# Mutating a minibinder against Cas2

The target is CRISPR-associated endoribonuclease Cas2 from a Chloroflexota bacterium.

Target sequence: MRYLISYDLRAPNRDYERLYSALDGIGAKRVLESAWAVQVTNMGAAGIRDWVRQYTDDDDGVLVSPLQTDWAAWRAQVNINDV

Starting binder sequence: SSLPERIQILYSLVKAYMKTDDPATERLVIKTIRELLGVINEKDMPEKDKLLLKMGRKIGKKNQ

The predicted pose of the binder on its target:
């Protein structure tokens, strides 16, 4: 399943190169300044979040969200999402 | 990332925004939407995706 990993890194003097190397090591691709996309088959969003948190501070924000692949189905249910 | 991929990311973030009640999570989703909107050219947005863009811009304007 593909996931978006986004973060808010709040420790300005911390070297986050270990985080970036770890994300690269699992095949993640950087898609925004603070977001990466990854294909993972043996972990859910919570598992990925907890793994990422090994490289961040307690004050940092981490969000792991599934990437939706079926845009047409979402649009077909527009009454649910449009309200 | 390509425009189709950026649209997929925007859709996923809008859905995440709708699911969260946690203020810290909401702030991170809004921040990420703002970053994404900064790299989307509105003139390139397909007609079928313009409602999604409108939703994303509305969320990105929130003060959290």
């Amino acid at each position: 399943m593909r996931y978006l990993i986004s973060y808010d890194l709040r420790a300005p003097n911390r070297d986050y190169e270990r985080l970036y190397s770890a994300l690269d090591g699992i095949g993640a691709k950087r898609v925004l300044e603070s977001a990466w996309a990854v294909q993972v088959t043996n972990m859910g969003a919570a598992g990925i979040r907890d793994w990422v948190r090994q490289y961040t501070d307690d004050d940092d924000g981490v969000l792991v969200s599934p990437l939706q692949t079926d845009w047409a189905a979402w649009r077909a249910q527009v009454n649910i999402n449009d309200v | 990332s390509s425009l189709p991929e950026r649209i997929q990311i925007l859709y996923s973030l809008v859905k995440a925004y709708m699911k969260t009640d946690d203020p810290a999570t909401e702030r991170l989703v809004i921040k990420t939407i703002r970053e994404l909107l900064g790299v989307i050219n509105e003139k390139d947005m397909p007609e079928k995706d313009k409602l999604l863009l409108k939703m994303g811009r509305k969320i990105g304007k929130k003060n959290q």

Every structure and binding outcome described here comes from computation, with nothing measured in the laboratory.

## Round 1: I9L/M55K

The double mutation I9L/M55K was predicted to destabilize the complex severely. In the parent (the best design so far), I9 on the binder's first helix packed against target L4, V31 and L67, while M55 on its third helix lay against target W74. The variant could not be placed with confidence. Leucine changes the branching at one hydrophobic contact and lysine brings charge to the other, so either could have been responsible.

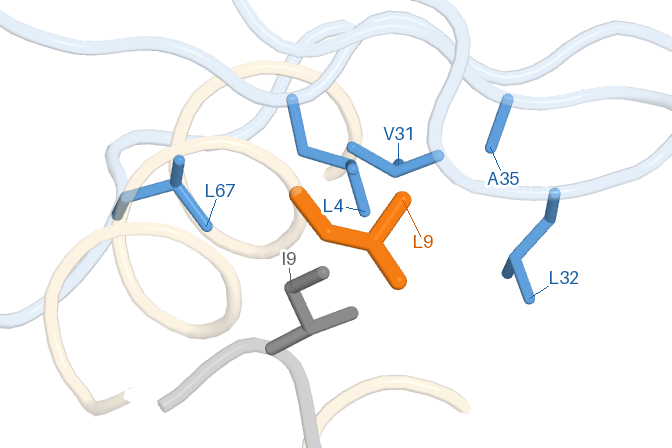
I9L overlaid on the parent's pose near target L4, V31 and L67, with the old side chain gray, the new one orange and target residues blue. These views use one predicted model apiece and draw its polar contacts as dashes; the text follows the consensus of the predictions, so the two can differ.

## Round 2: Q8E

With Q8E, predicted binding was essentially unchanged. Q8, on the first helix, had hydrogen-bonded to target R2 and the backbone of target Q68. Glutamate formed a salt bridge with R2, kept the packing on target L67 and Q68, and reached target T69, but gave up the backbone bond. These gains and losses may have canceled, and the parent was retained.

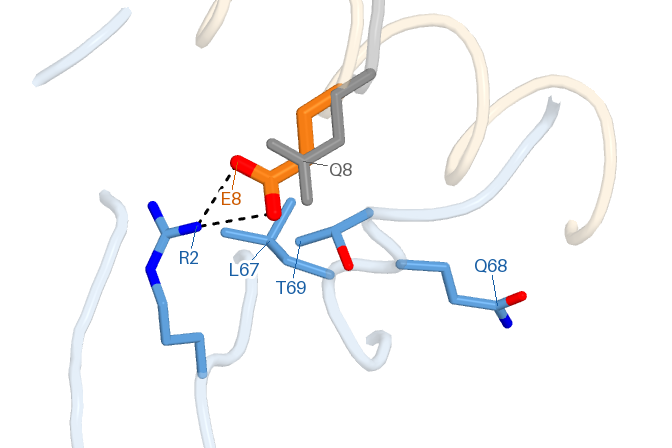
Q8E beside target R2, L67, Q68 and T69.

## Round 3: L13F/E35R

L13F/E35R reduced predicted binding and left no reliable pose. The parent's L13, on the first helix, rested on target L4. Its E35, on the second helix, hydrogen-bonded to target S34 and the backbone of target E33 and S34. Arginine cannot accept hydrogen bonds as a carboxylate does, and phenylalanine needs more room than leucine, but this pair did not separate the two effects.

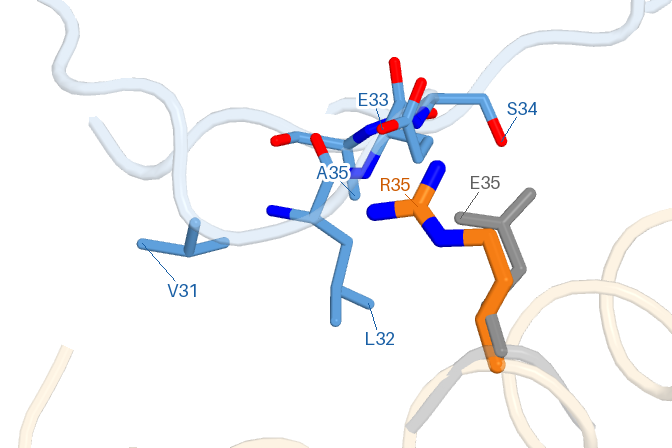
E35R superimposed on the parent's pose near target L32, E33 and S34.

## Round 4: L13Y

L13Y was predicted to be harmful. The binder's leucine contact with target L4 gave way to an uncertain binding mode. With phenylalanine also present in the previous unfavorable variant, this suggested that the space against the target's strand was too tight for an aromatic ring.

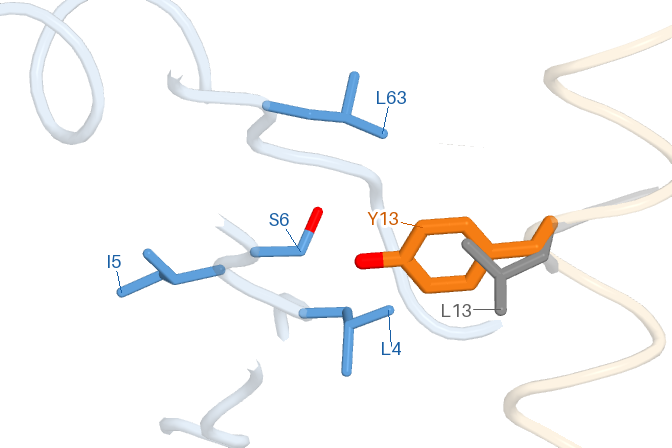
L13Y overlaid on the parent's pose near target L4, S6 and L63.

## Round 5: Y11F/V29I

Y11F/V29I greatly improved predicted binding, and this variant became the parent. On the first helix, F11 kept the tyrosine's packing against target Q68, W71 and W74 and added target D70. On the second helix, V29 had only grazed target L63, whereas the larger isoleucine packed against it. Dropping the hydroxyl may have let the ring settle among the tryptophans, and the extra carbon may have filled a gap, but neither mutation could be credited alone.

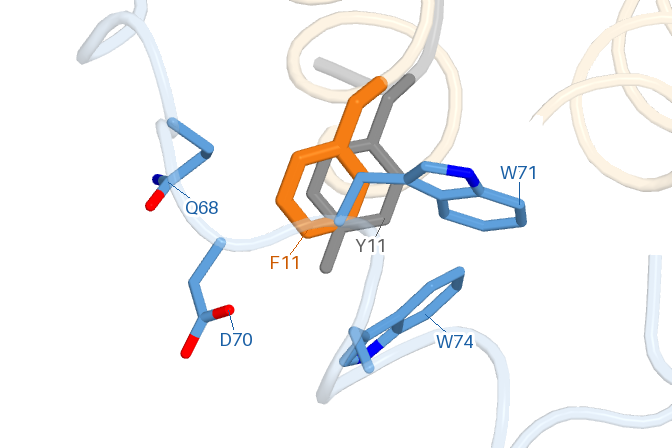
Y11F among target Q68, D70, W71 and W74.

## Round 6: I9V/K48Q

Predicted binding fell sharply with I9V/K48Q, and no dependable pose emerged. Valine shortened the binder side chain that had packed on target L4, V31 and L67. K48, on the third helix, had bonded to target W71 and R75 through its backbone, which glutamine could in principle still do. Lost packing at position 9 was therefore a plausible cause, though not an isolated one.

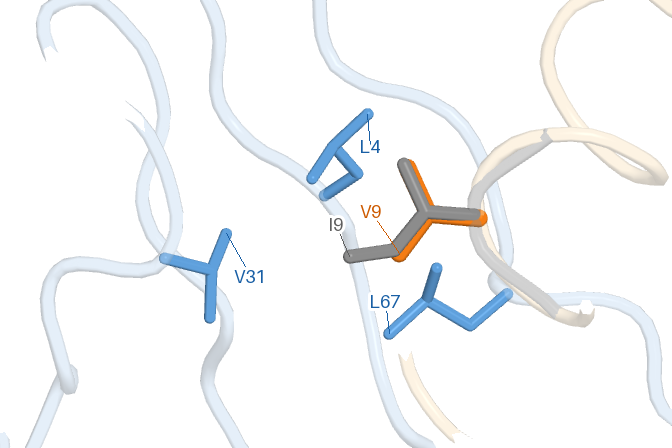
I9V placed on the parent's pose beside target L4, V31 and L67.

## Round 7: L28V/K58Y

L28V/K58Y was predicted to be very harmful. L28, on the second helix, had covered target Y7, D8, G61, V62 and L63. K58, on the third, had packed on target V83 and hydrogen-bonded to the backbone of target I80 and V83. The variant's pose was unresolved. Valine may have been too short for the first patch, or tyrosine a poor substitute for a flexible amine at the second.

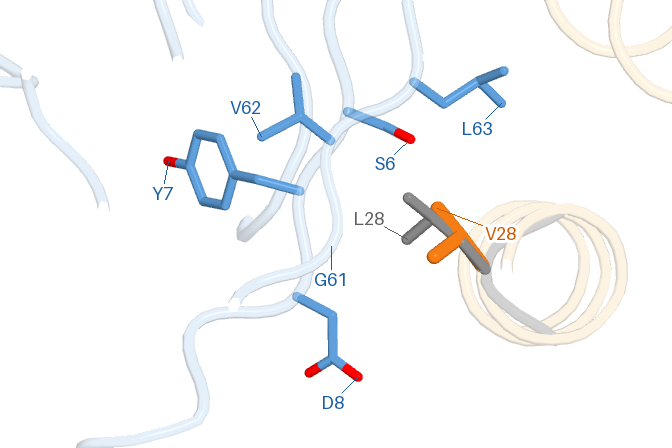
L28V overlaid on the parent's pose near target Y7, D8, G61, V62 and L63.

## Round 8: M55S

The single mutation M55S strongly destabilized the predicted complex, leaving its arrangement uncertain. In the parent, M55 reached target W71, W74, V78, I80 and V83. Small, polar serine probably left this greasy surface uncovered. Together with the lysine in round 1, it pointed to a need for a long nonpolar side chain.

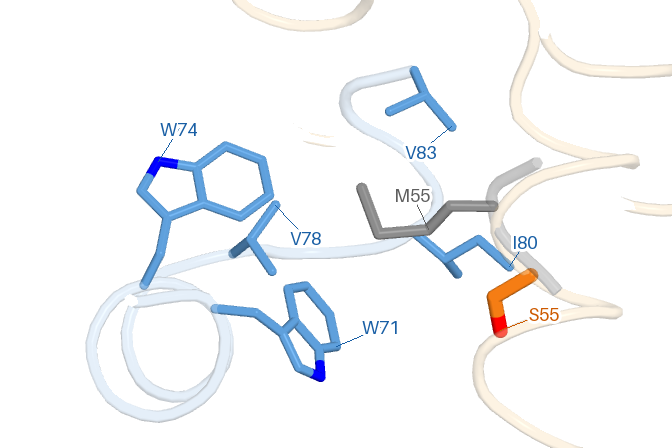
M55S set on the parent's pose among target W71, W74, V78, I80 and V83.

## Round 9: K48E

K48E was predicted to stabilize the complex substantially and was carried forward with Y11F/V29I. The backbone bonds from binder position 48 to target W71 and R75 disappeared, and glutamate only brushed those residues. Elsewhere, binder K15 gained a salt bridge with target D70, binder L51 packed on target V78, and binder K58 packed on target I80. The first helix lost some contact with target P66, L67 and Q68.

Replacing a positive charge with a negative one near target R75 may have eased repulsion and let the binder reseat. E48 itself formed no salt bridge, so its direct contacts did not explain the gain.

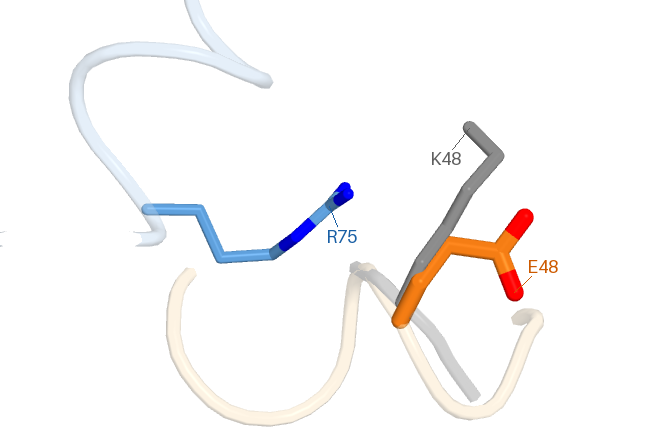
K48E near target R75.

## Round 10: Q8E/L51P

Q8E/L51P reduced predicted binding markedly. Binder E8 lost the glutamine's bond to target R2 and moved to target T69 and D70, bonding to the latter's backbone but lying near its negative charge. Binder position 51 shifted from target V78 to I80, while binder K15 and M18 both lost their packing on target W74. Charge repulsion and a proline distorting the third helix were both possible causes.

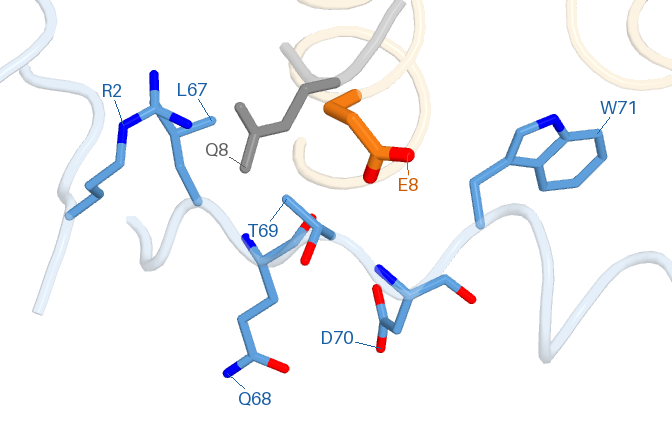
Q8E with target R2, Q68, T69 and D70.

## Round 11: Q8E

On this parent, Q8E alone was predicted to be highly harmful. As in round 2, glutamate paired with target R2 and lost the backbone bond to target Q68, but this time it also left target L67. Binder M18 came away from target D82 and V83, and binder L51 from target V78. A new salt bridge between binder D49 and target R75 evidently did not compensate. A mutation that had looked harmless earlier seemed to unsettle the adjusted pose.

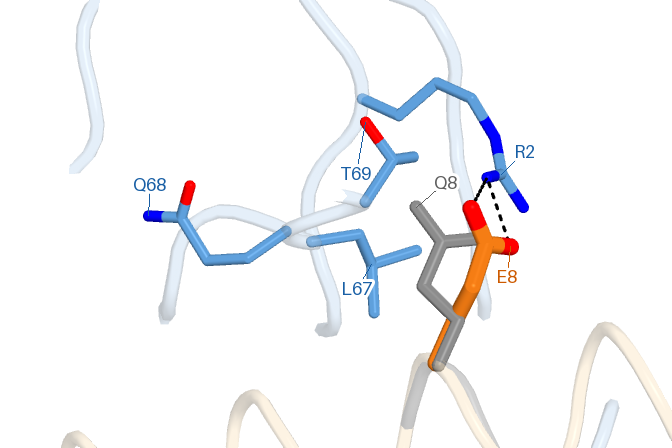
Q8E alongside target R2, L67, Q68 and T69.

## Round 12: L13F

L13F greatly reduced predicted binding. The parent's leucine had packed on target L4, whereas the variant had no trustworthy pose. Tested alone, phenylalanine supported the inference from rounds 3 and 4 that an aromatic ring crowds this site.

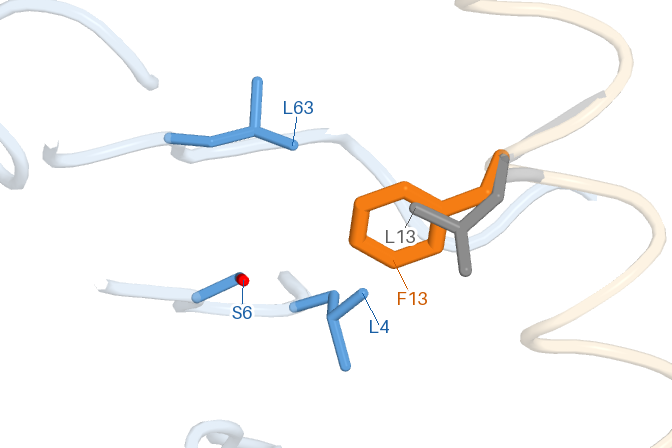
L13F superimposed on the parent's pose near target L4, S6 and L63.

## Round 13: L52Q

A large predicted destabilization followed L52Q, and the binder could not be positioned reliably. L52, on the third helix, had packed against target W71. Glutamine is similar in size, but its polar amide is costly to bury and probably made a poor partner for the indole ring.

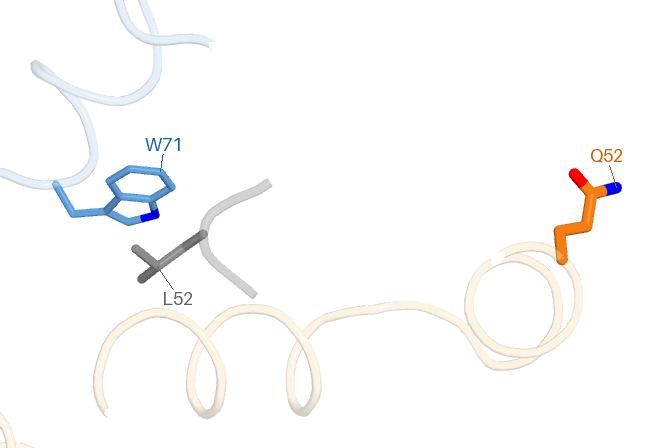
L52Q overlaid on the parent's pose next to target W71.

## Round 14: E5W

E5W was predicted to destabilize the complex. Near the start of the first helix, E5 had formed a salt bridge with target R2. Tryptophan instead packed on target V31, A37 and L67, and binder S1 lost its contact with V31. The added hydrophobic contact apparently did not repay these losses.

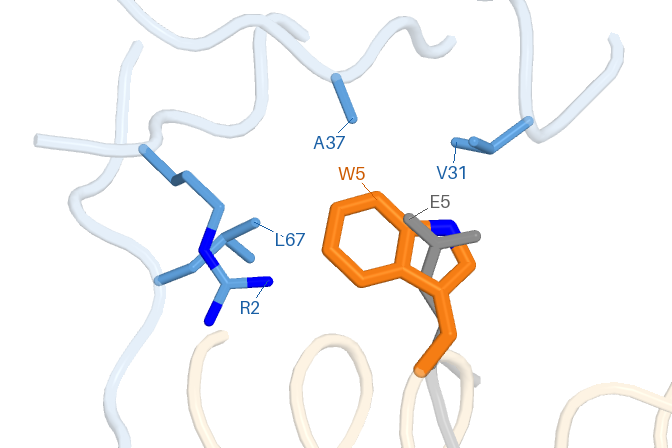
E5W near target R2, V31, A37 and L67.

## Round 15: L28F

Predicted binding dropped steeply with L28F, and the pose became uncertain. Binder L28 had lain across target Y7, G61, V62 and L63, where a rigid ring may not have fitted. With the smaller valine also part of an unfavorable variant, leucine appeared well matched to this patch.

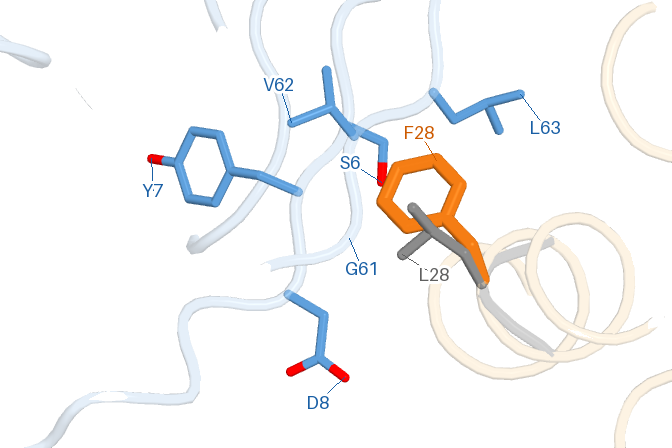
L28F placed on the parent's pose near target Y7, G61, V62 and L63.

## Round 16: I29V/L51I

Though chemically conservative, I29V/L51I was predicted to be very harmful. The restored binder V29 packed on target L63, which I29 only grazed in this parent, so lost contact there was not the explanation. Binder I51 packed on target W71 instead of V78, and binder M18 lost target D82 and V83. A looser hold on the target's C-terminal end may have mattered, though the mutations were not tested separately.

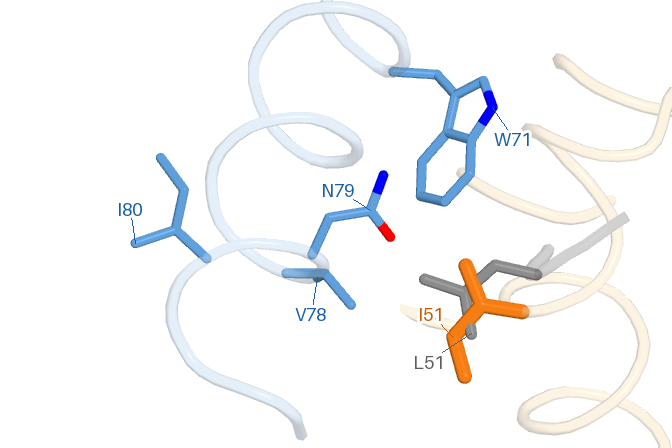
L51I among target W71, V78, N79 and I80.

## Round 17: K15L

K15L reduced predicted binding by a wide margin. K15, on the first helix, had packed on target Q68 and W74 and formed a salt bridge with target D70. Leucine kept only Q68, and binder M18 also lost target W74, D82 and V83. Lysine probably suited the site because it combined a long nonpolar stem with a charged tip.

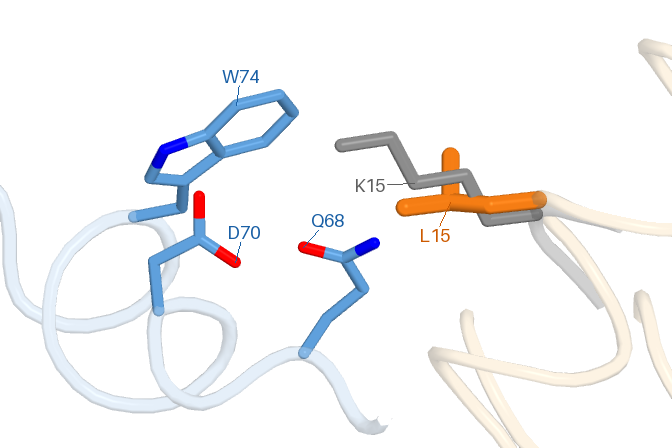
K15L beside target Q68, D70 and W74.

## The resulting design

The best design was the parent from round 9, carrying Y11F/V29I/K48E. It had a confidently modelled interface and far better predicted binding than the start.

Final binder sequence: SSLPERIQILFSLVKAYMKTDDPATERLIIKTIRELLGVINEKDMPEEDKLLLKMGRKIGKKNQ

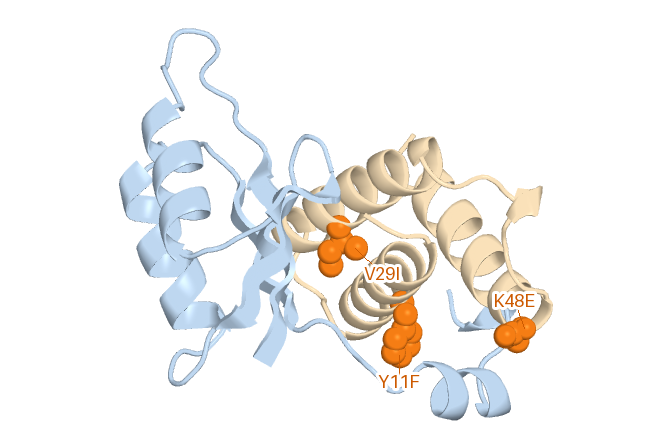
The whole final complex, with the target pale blue, the binder pale orange and the side chains that differ from the start as orange spheres.

## What this target wants from a binder

On the target's strands, the predictions favor closely fitted aliphatic side chains: binder I9 and L13 against target L4, and binder L28 against target Y7 and G61 through L63. They disfavor aromatic rings at binder positions 13 and 28. Both variants that altered I9 also fared poorly, although each carried a second mutation.

Along the target's W71, W74 and C-terminal end, they favor nonpolar cover from binder F11, M18, L51, L52 and M55, and disfavor polar replacements at 52 and 55. F11 and I29 were supported only as a pair. M18 was never mutated, but it lost contacts in several variants with weaker predicted binding.

Among polar binder residues, the predictions favor E5 at target R2, Q8 at R2 and the Q68 backbone, K15 at target D70, and glutamate over lysine at position 48 near target R75. Binder T32 and E35 also hydrogen-bonded to target S6 and S34, respectively, though neither was tested alone. A new salt bridge was not enough by itself: the one from binder D49 to target R75 appeared repeatedly in variants predicted to bind less well. The models favor preserving the fit across the whole interface over adding any one attractive contact.